Client: An arginine projects from a helix of my target, the RNA polymerase subunit Rpo10 of Sulfolobus acidocaldarius, toward my antibody Fv.

The target is: MIIPIRCFTCGAVVADKWEPFSNRVMGGEDPEKVLTELGVNRYCCRRMLLSHVNIIREIIHYTRPI

The starting Fv is: VH: EVQLVQSGAEVKKPGSSVKVSCKASGYTFNSYNMSWVRQAPGQGLEWMGEIIPIFGIIYYAQKFQGRVTITADESTSTAYMELSSLRSEDTAVYYCARAGYGSHYPAYWGQGTLVTVSS VL: NFMLTQPHSVSESPGKTVTISCTRSSGSIGDNTVQWYQQRPGSAPTTVIYRNDERSSGVPDRFSGSIDSSSNSASLTISGLKTEDEADYYCQSSDNDSPDDVFGGGTKLTVL

Predicted structure:
């Protein structure tokens, strides 16, 4: 699975937010708070990042890195 | 294939509540948002809200804030919409819809559940 | 919030082309993607166009979507009309500052 560079809805660049977002959410932080702190304020971008975390967690469970 | 199977039609009295279920199959339930859209007889489509299942994050349409509760149970791959304080204007077909990949717009629709509110 | 305005009905003969408009009342039509849904009588809606101009799987290429920034509108164009195209058509878009998804009022397409 590939993390998109831009939001599918509005075209804004989101690729630079993905790594800090996923790391902090997987570390237990509140995902909506993290999105706000990263400056991801448009609802289309927020929903896309939240949706991609779901998919990544599925992959990590089955292919866990050592 | 993506399938969304909704609970059966209901007849309700004004002032009561209704809870409609939407059982999903053919995909990983937590990987996609689920939205609820209604359609009154002879009228258009009206968005009610959506849930992001893995986090339990819910966005409600402003019109329904305070009357609608959207939930999900990932263990049964089932989403729920509960509408309280029913009025005759709430008579409608209620649809669940799975979002498209990485988005929030409705993409795959359930068969609909008719809710009739009558005194 | 904003509204999406569609004509109440359009009609055209088989084999011809019809265009259904969807005009956004506030904010730019180009700032959020437009989706198009087809609903045949007695059936649930199905997605025909997403992200302005992309066809859903199984949708024939005679269906196309477009955006016009100057009129602040989107259009669904159906060429080579067939009787099975007779349905209600809804546009849908969203806003950056609100979680709401907004549907147009719907257009009844009649194929005469």
């Amino acid at each position: 699975m590939i993390i998109p560079i831009r939001c599918f809805t509005c075209g804004a660049v989101v690729a630079d937010k993905w790594e800090p977002f996923s790391n902090r959410v997987m570390g237990g932080e509140d995902p909506e708070k993290v999105l706000t702190e990263l400056g991801v304020n448009r609802y289309c971008c927020r929903r896309m990042l939240l949706s991609h975390v779901n998919i990544i967690r599925e992959i990590i469970h089955y292919t866990r890195p050592i | 294939e993506v399938q969304l199977v909704q609970s059966g039609a209901e007849v309700k009295k004004p002032g009561s509540s209704v809870k409609v279920s939407c059982k999903a199959s053919g995909y990983t339930f937590n990987s996609y948002n689920m939205s609820w859209v209604r359609q009154a007889p002879g009228q258009g489509l009206e968005w009610m809200g959506e849930i992001i299942p893995i986090f339990g994050i819910i966005y409600y349409a402003q019109k329904f804030q305070g009357r609608v509760t959207i939930t999900a149970d990932e263990s049964t791959s089932t989403a729920y919409m509960e509408l309280s304080s029913l009025r005759s204007e709430d008579t409608a077909v209620y649809y669940c819809a799975r979002a498209g990949y990485g988005s929030h717009y409705p993409a795959y629709w359930g068969q609909g559940t008719l809710v009739t509110v009558s005194s | 919030n904003f509204m999406l305005t569609q004509p109440h009905s359009v009609s055209e003969s088989p084999g011809k082309t019809v265009t259904i408009s969807c005009t956004r009342s506030s904010g730019s039509i180009g700032d959020n993607t437009v989706q198009w849904y087809q609903q045949r009588p007695g059936s649930a809606p199905t997605t025909v166009i997403y992200r302005n101009d992309e066809r859903s799987s199984g949708v024939p290429d005679r269906f196309s979507g477009s955006i016009d920034s100057s009129s602040n509108s989107a259009s669904l164009t159906i060429s080579g009309l067939k009787t099975e195209d007779e349905a209600d058509y809804y546009c849908q878009s969203s806003d950056n500052d609100s979680p709401d998804d907004v549907f147009g009022g719907g257009t009844k397409l009649t194929v005469l």

How do they meet?

Consultant: Every structure and effect here comes from modelling the interface, not from measurement. H: and L: mark the heavy and light chains, each numbered sequentially; target residues are unprefixed. That arginine, Arg47, forms a salt bridge with H:Glu50. Nearby, CDR-H2 covers a hydrophobic patch around Leu50, while CDR-H3 and the light chain approach Phe8 and Thr9. Each design is compared with the parent sequence, the best so far.

Client: H:Ile57 touches Glu32 and Leu50; L:Asn96 touches Arg42 and shares a backbone hydrogen bond with Tyr43. Does H:Ile57Thr/L:Asn96Asp enhance predicted binding?

Consultant: No, it reduces predicted binding, and no reliable pose emerges. Threonine may cover Leu50 less well, but either substitution could be responsible.

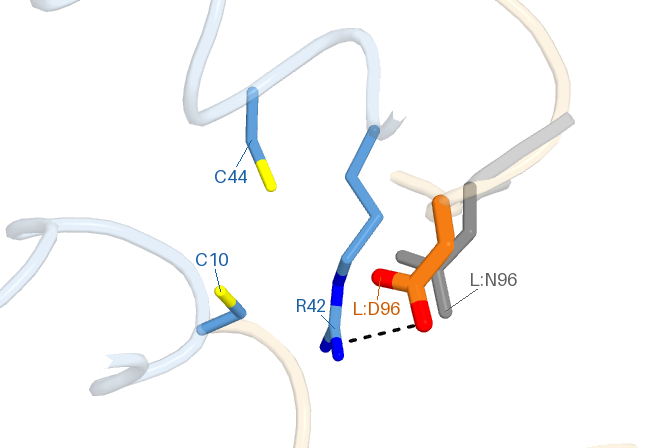
L:Asn96Asp, old side chain gray and new orange, with target Cys10, Arg42 and Cys44 in blue. Throughout, dashed lines are the polar contacts of just the one model drawn; some don't hold up in repeat predictions, and the text doesn't count them.

Client: H:Glu50 pairs with Arg47, H:Phe55 contacts Val25, Pro31, Leu50 and Val53, and H:Gly102 grazes Phe8, Met48 and Ser51. Is weaker binding predicted for H:Glu50Tyr/H:Phe55Tyr/H:Gly102Val?

Consultant: No, comparable binding is predicted, so the parent sequence stays. The pose shifts and the salt bridge disappears, perhaps offset by H:Tyr55 reaching Phe21 and H:Val102 meeting Met48 and His52.

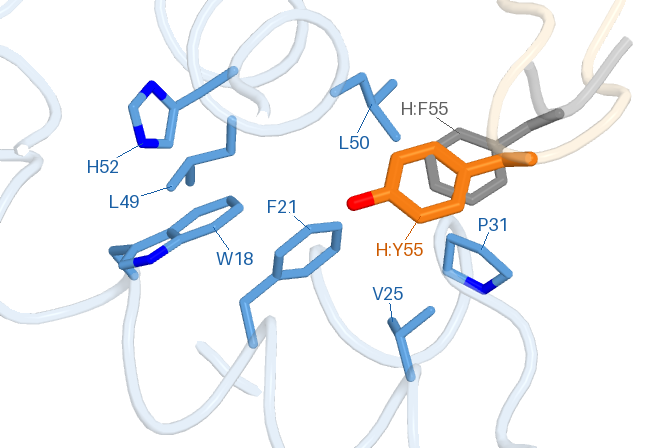
H:Phe55Tyr with target Phe21, Val25, Pro31 and Leu50.

Client: H:Ile54 rests against Asn54 and Arg57. Is H:Ile54Leu expected to improve, impair or maintain binding?

Consultant: It likely maintains binding in the model and is not adopted. Leucine keeps both contacts and adds Val53, apparently an even exchange of similar side chains.

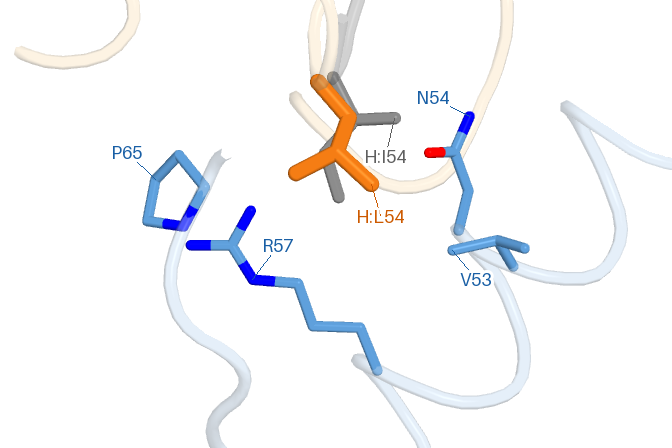
H:Ile54Leu with target Val53, Asn54 and Arg57.

Client: H:Tyr101 lies against Phe8, His52 and Ile55. Does H:Tyr101Val enhance modelled binding?

Consultant: No, predicted binding is unaltered, and tyrosine stays. Valine only brushes Phe8, suggesting that the tyrosine's contacts bring little net benefit.

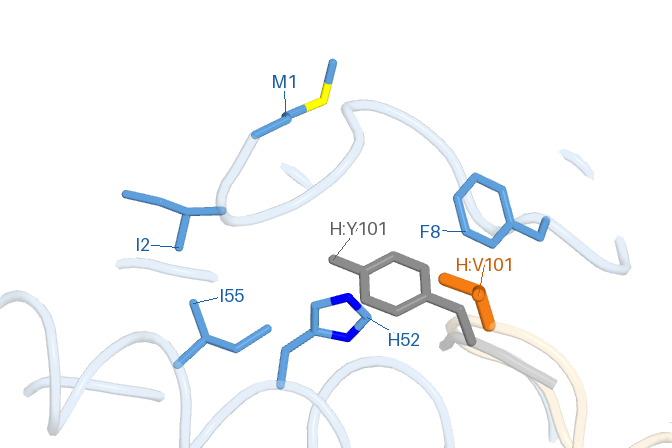
H:Tyr101Val with target Phe8, His52 and Ile55.

Client: H:Ile54 meets Asn54 and Arg57; H:Tyr59 hydrogen-bonds to Glu32 and touches Tyr43 and Arg47. Would H:Ile54His/H:Tyr59Gln be expected to bind less well?

Consultant: Yes, weaker binding is predicted, with no dependable pose. Losing a ring that both packs and hydrogen-bonds could explain it, though the histidine may also contribute.

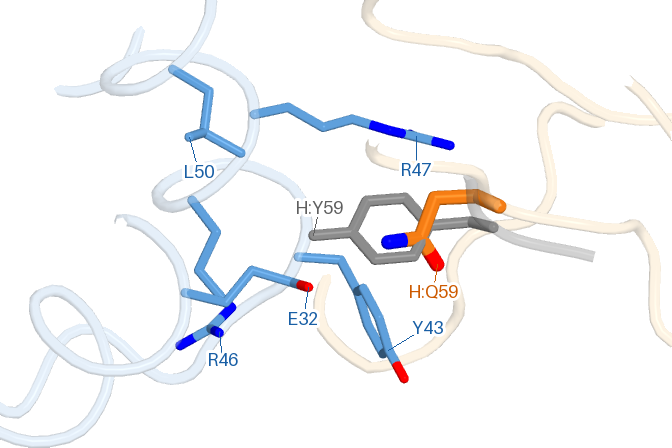
H:Tyr59Gln with target Glu32, Tyr43 and Arg47.

Client: H:Phe55 sits on the Leu50 patch, and L:Asn96 against Arg42 and Tyr43. What is your estimate for H:Phe55Tyr/L:Asn96His?

Consultant: Predicted binding improves, and both substitutions enter the parent sequence. Tyrosine trades Val53 for Phe21 and hydrogen-bonds to Arg57, while histidine keeps the asparagine's contacts. A hydroxyl may suit the patch's polar rim, but neither substitution is isolated.

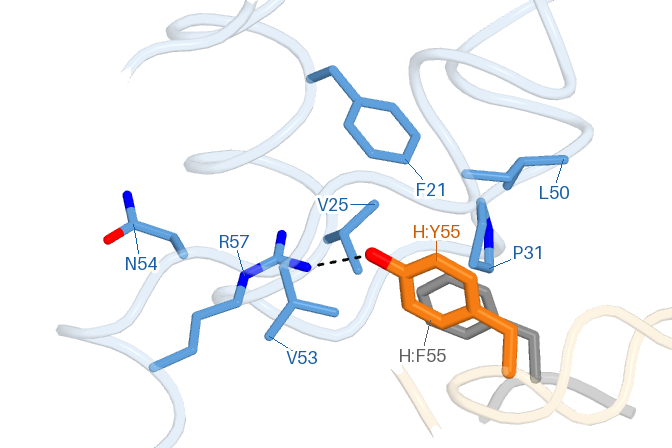
H:Phe55Tyr with target Phe21, Val25, Leu50 and Arg57.

Client: H:Tyr55 now bonds to Arg57, and H:His104 leans on Arg47. Does H:Tyr55Phe/H:His104Gly enhance predicted binding?

Consultant: No, computed binding is unaltered, so neither is kept. Phenylalanine resumes its earlier contacts and glycine scarcely reaches Arg47. Neither the hydroxyl nor this histidine ring seems essential.

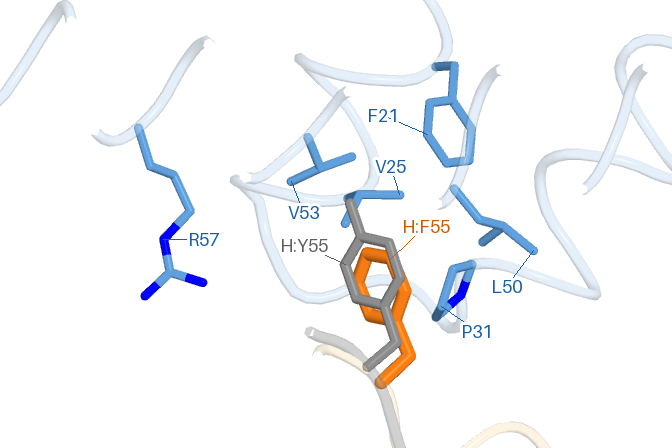
H:Tyr55Phe with target Val25, Pro31, Leu50 and Val53.

Client: H:Tyr101 touches Pro4 and Phe8 and hydrogen-bonds to His52; H:Tyr55 covers its patch; L:His96 meets Arg42 and Tyr43. Is H:Tyr55Phe/H:Tyr101His/L:His96Asp predicted to bind less well?

Consultant: Yes, weaker binding is expected, and the placement is uncertain. Both designs carrying L:Asp96 fare worse despite the positive Arg42 nearby, which casts suspicion on it without proving it responsible.

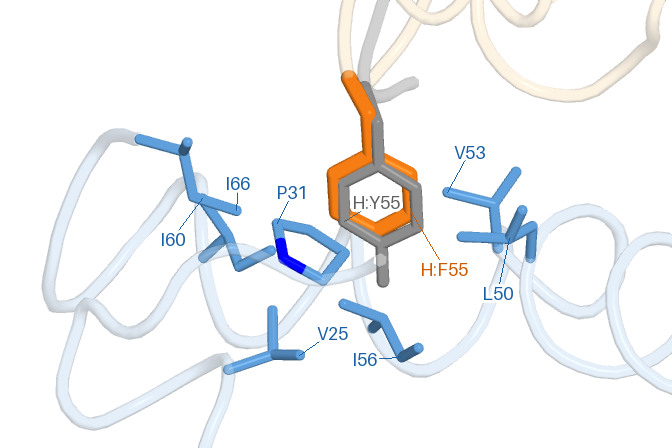
H:Tyr55Phe with target Val25, Pro31, Leu50 and Ile56.

Client: H:Tyr101 has those same contacts, H:His104 touches Arg47, and L:Asn32 grazes Thr9. Estimate the effect of H:Tyr101Phe/H:His104Asp/L:Asn32Ser.

Consultant: It is predicted to improve binding, and all three carry forward. H:Phe101 contacts Phe8, Val53, Glu58 and Pro65, with a backbone hydrogen bond to Ile66. H:Asp104 forms a salt bridge with Arg47, while L:Ser32 still grazes Thr9. H:Ile54 gains Ser51 and His52, and H:Tyr55 hydrogen-bonds to His52. Charge pairing and a better-seated ring plausibly share the credit.

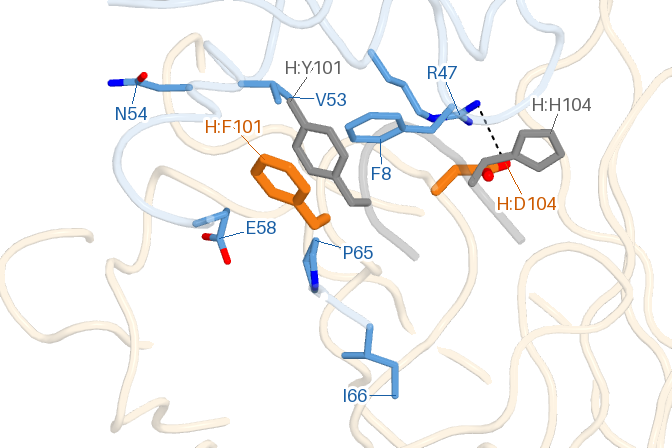
H:Tyr101Phe/H:His104Asp with target Phe8, Arg47, Val53 and Glu58.

Client: H:Tyr59 meets Glu32 and Tyr43, H:Phe101 occupies that new seat, and L:Asp31 skims Cys10. Does H:Tyr59Asp/H:Phe101Trp/L:Asp31Leu enhance computed binding?

Consultant: No, it greatly reduces predicted binding, leaving no trustworthy pose. Aspartate might repel Glu32, and tryptophan might not fit.

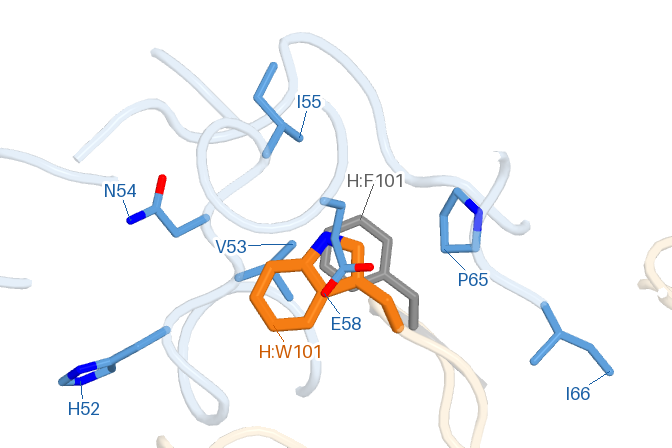
H:Phe101Trp laid onto the earlier design's pose, with target Val53, Glu58 and Pro65.

Client: L:Ser94 has no consistent target contact. Would L:Ser94Asp be expected to bind less well?

Consultant: No, better binding is predicted, and it joins the parent sequence. Aspartate merely brushes Thr9, but H:Phe101 gains Asn54 and H:Ser103 hydrogen-bonds to Ser51. Hydrogen bonds to Arg57 and Ile66 go, as does H:Asp104's packing against Arg47. The benefit looks indirect.

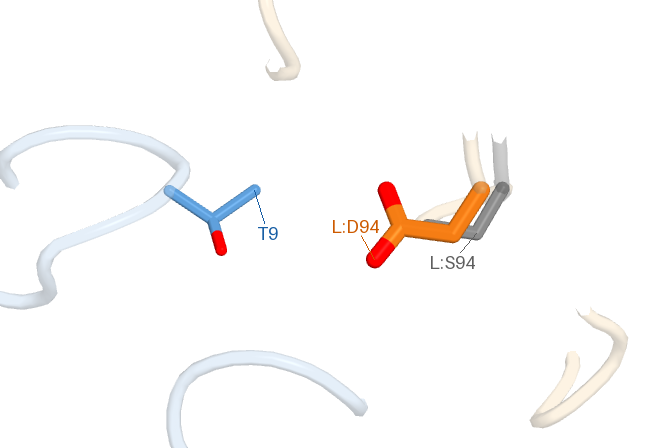
L:Ser94Asp with target Thr9.

Client: H:Tyr55 covers the patch and bonds to His52; H:Phe101 touches Phe8, Val53, Asn54 and Glu58. Does H:Tyr55Trp/H:Phe101Ile improve, impair or maintain predicted binding?

Consultant: It likely impairs modelled binding. Tryptophan reaches Ile59 and hydrogen-bonds to Leu50's backbone but leaves Phe21 and His52, while isoleucine only skims Phe8. Either change of shape could loosen the fit.

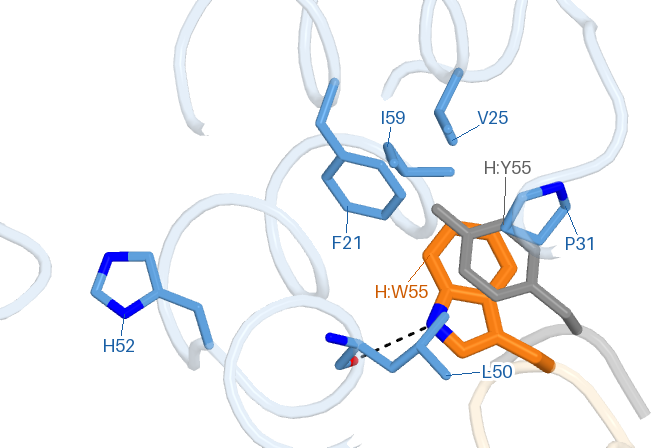
H:Tyr55Trp with target Phe21, Leu50, His52 and Ile59.

Client: L:Ser56 makes no lasting contact with the target. Does L:Ser56Pro enhance modelled binding?

Consultant: No, it sharply reduces predicted binding. Proline makes no lasting contact either. L:His96 gains interactions with Arg42 and Cys44, but H:Ile54 loses Ser51 and His52, and H:Tyr55 its His52 bond. Local contacts do not explain this; proline may distort the backbone.

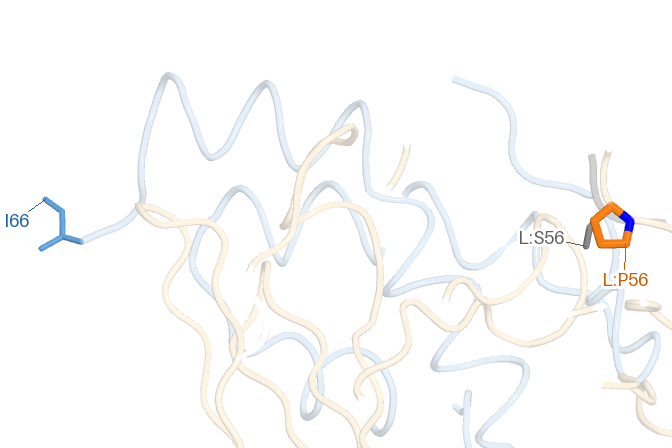
L:Ser56Pro with target Ile66.

Client: H:Ile57 touches Glu32 and Leu50, while L:Thr33 rests on Thr9 and L:Ser32 grazes it. Is H:Ile57Tyr/L:Ser32His/L:Thr33His predicted to bind less well?

Consultant: Yes, far weaker binding is expected. The added rings may crowd the interface, though without a reliable pose that is conjecture.

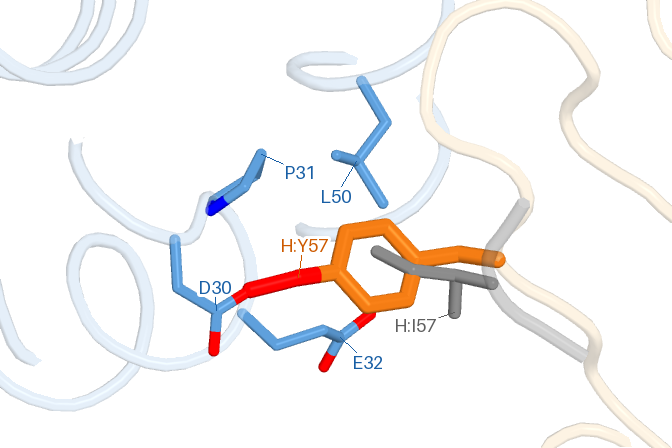
H:Ile57Tyr with target Pro31, Glu32 and Leu50.

Client: H:Phe101 sits among Phe8, Val53, Asn54 and Glu58, L:Ser32 skims Thr9, and framework L:Tyr50 has no stable contact. Your estimate for H:Phe101Trp/L:Ser32Tyr/L:Tyr50Phe?

Consultant: It is expected to impair binding severely. L:Tyr32 settles against Thr9, but tryptophan keeps only a glancing contact with Phe8, and CDR-H2 loses interactions with Ser51 and His52. Tryptophan may be too bulky, although it never appears alone at this position.

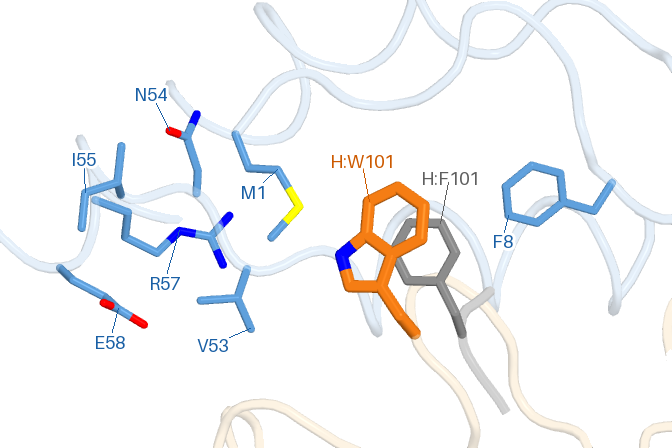
H:Phe101Trp with target Phe8, Val53, Asn54 and Glu58.

Client: H:Ile52 presses against Leu50. Does H:Ile52Val enhance predicted binding?

Consultant: No, it reduces computed binding. Valine still touches Leu50, but H:Asn33 and H:Ile54 lose Ser51, and H:Tyr59 loses its packing against Glu32. Isoleucine's extra carbon may help position these residues.

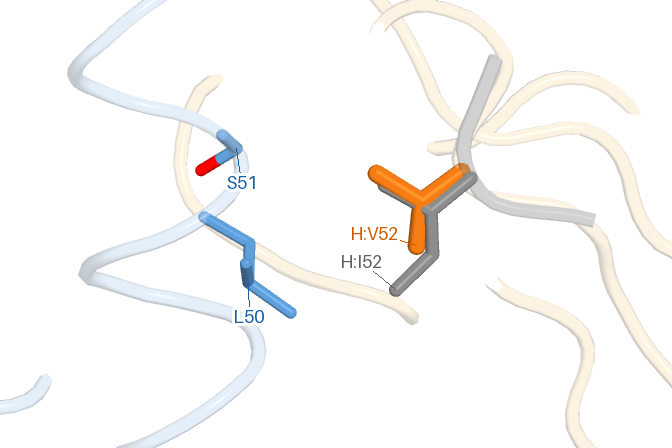
H:Ile52Val with target Leu50 and Ser51.

Client: H:Asn33 hydrogen-bonds to Ser51; L:Pro99 touches Tyr43, and its backbone bonds to Arg47. Would H:Asn33Trp/L:Pro99Trp be expected to bind less well?

Consultant: Yes, much weaker binding is predicted. L:Trp99 preserves the proline's contacts, while H:Trp33 abandons Ser51 for Arg47 and Leu50. Despite gains elsewhere, packing against Ser51, Glu32 and Asn54 is lost, so the bulk probably disturbs the fit.

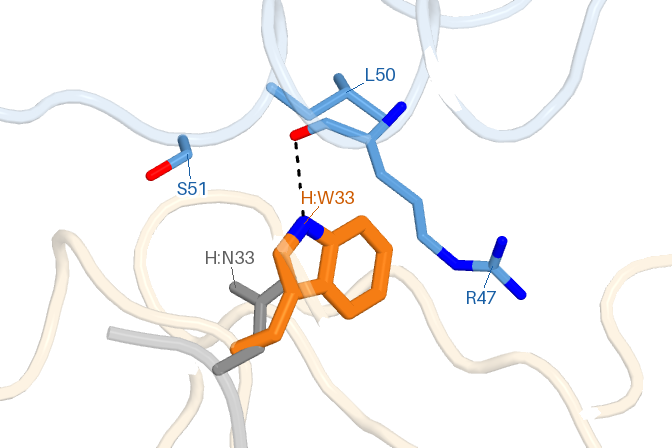
H:Asn33Trp with target Arg47, Leu50 and Ser51.

Client: L:Arg51 lies against Phe8. Estimate whether L:Arg51Glu improves, impairs or maintains binding.

Consultant: It likely impairs binding in the model. Glutamate hardly reaches Phe8, and although H:Asp104 regains its Arg47 salt bridge, H:Phe101 loses Asn54 and H:Ser103 loses Ser51. A long, positive side chain presumably suits that aromatic ring better.

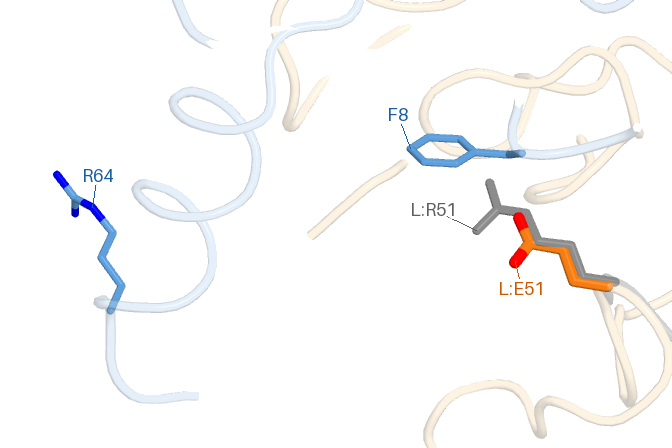
L:Arg51Glu with target Phe8 and Arg64.

Client: Which design is best overall?

Consultant: The one carrying H:Phe55Tyr/H:Tyr101Phe/H:His104Asp/L:Asn32Ser/L:Ser94Asp/L:Asn96His. Its predicted binding is far better than the starting Fv's, with moderate confidence in the interface.

Its sequence is: VH: EVQLVQSGAEVKKPGSSVKVSCKASGYTFNSYNMSWVRQAPGQGLEWMGEIIPIYGIIYYAQKFQGRVTITADESTSTAYMELSSLRSEDTAVYYCARAGFGSDYPAYWGQGTLVTVSS VL: NFMLTQPHSVSESPGKTVTISCTRSSGSIGDSTVQWYQQRPGSAPTTVIYRNDERSSGVPDRFSGSIDSSSNSASLTISGLKTEDEADYYCQSDDHDSPDDVFGGGTKLTVL

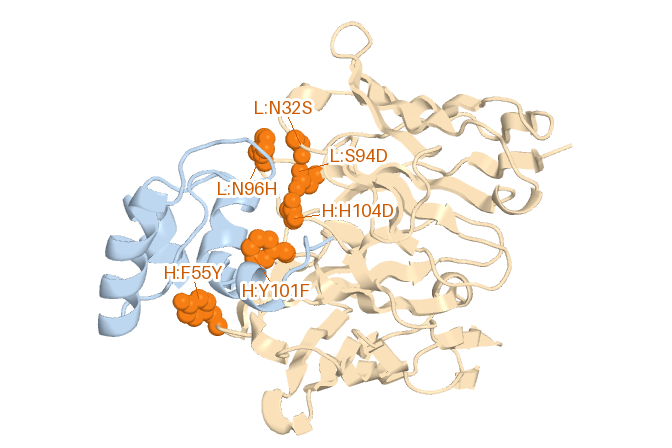
The whole final complex, target pale blue and binder pale orange, with side chains that differ from the start as orange spheres.

Client: What does this target want from a binder?

Consultant: The predictions favor hydrophobic cover around Leu50 from H:Ile52, H:Ile57 and a single aromatic ring at H:55, where tyrosine also bonds to His52. An aliphatic residue suits neighboring H:54. Around Phe8 they favor H:Phe101 and L:Arg51.

Polar groups complete the modelled fit. H:Asn33 and H:Ser103 bond to Ser51, H:Tyr59 to Glu32, H:Glu50 to Arg47 and L:Glu54 to Arg64, although the Arg47 salt bridge appears replaceable. L:His96 and L:Pro99 hold Tyr43, and L:Asp94 seems to help indirectly.

The predictions argue against shortening H:Ile52, reversing the charge at L:51 or placing proline at L:56. Less certainly, because these come only in combinations, they disfavor replacing H:Ile57 or H:Tyr59, aspartate at L:96, and tryptophan at H:33, H:55, H:101 or L:99.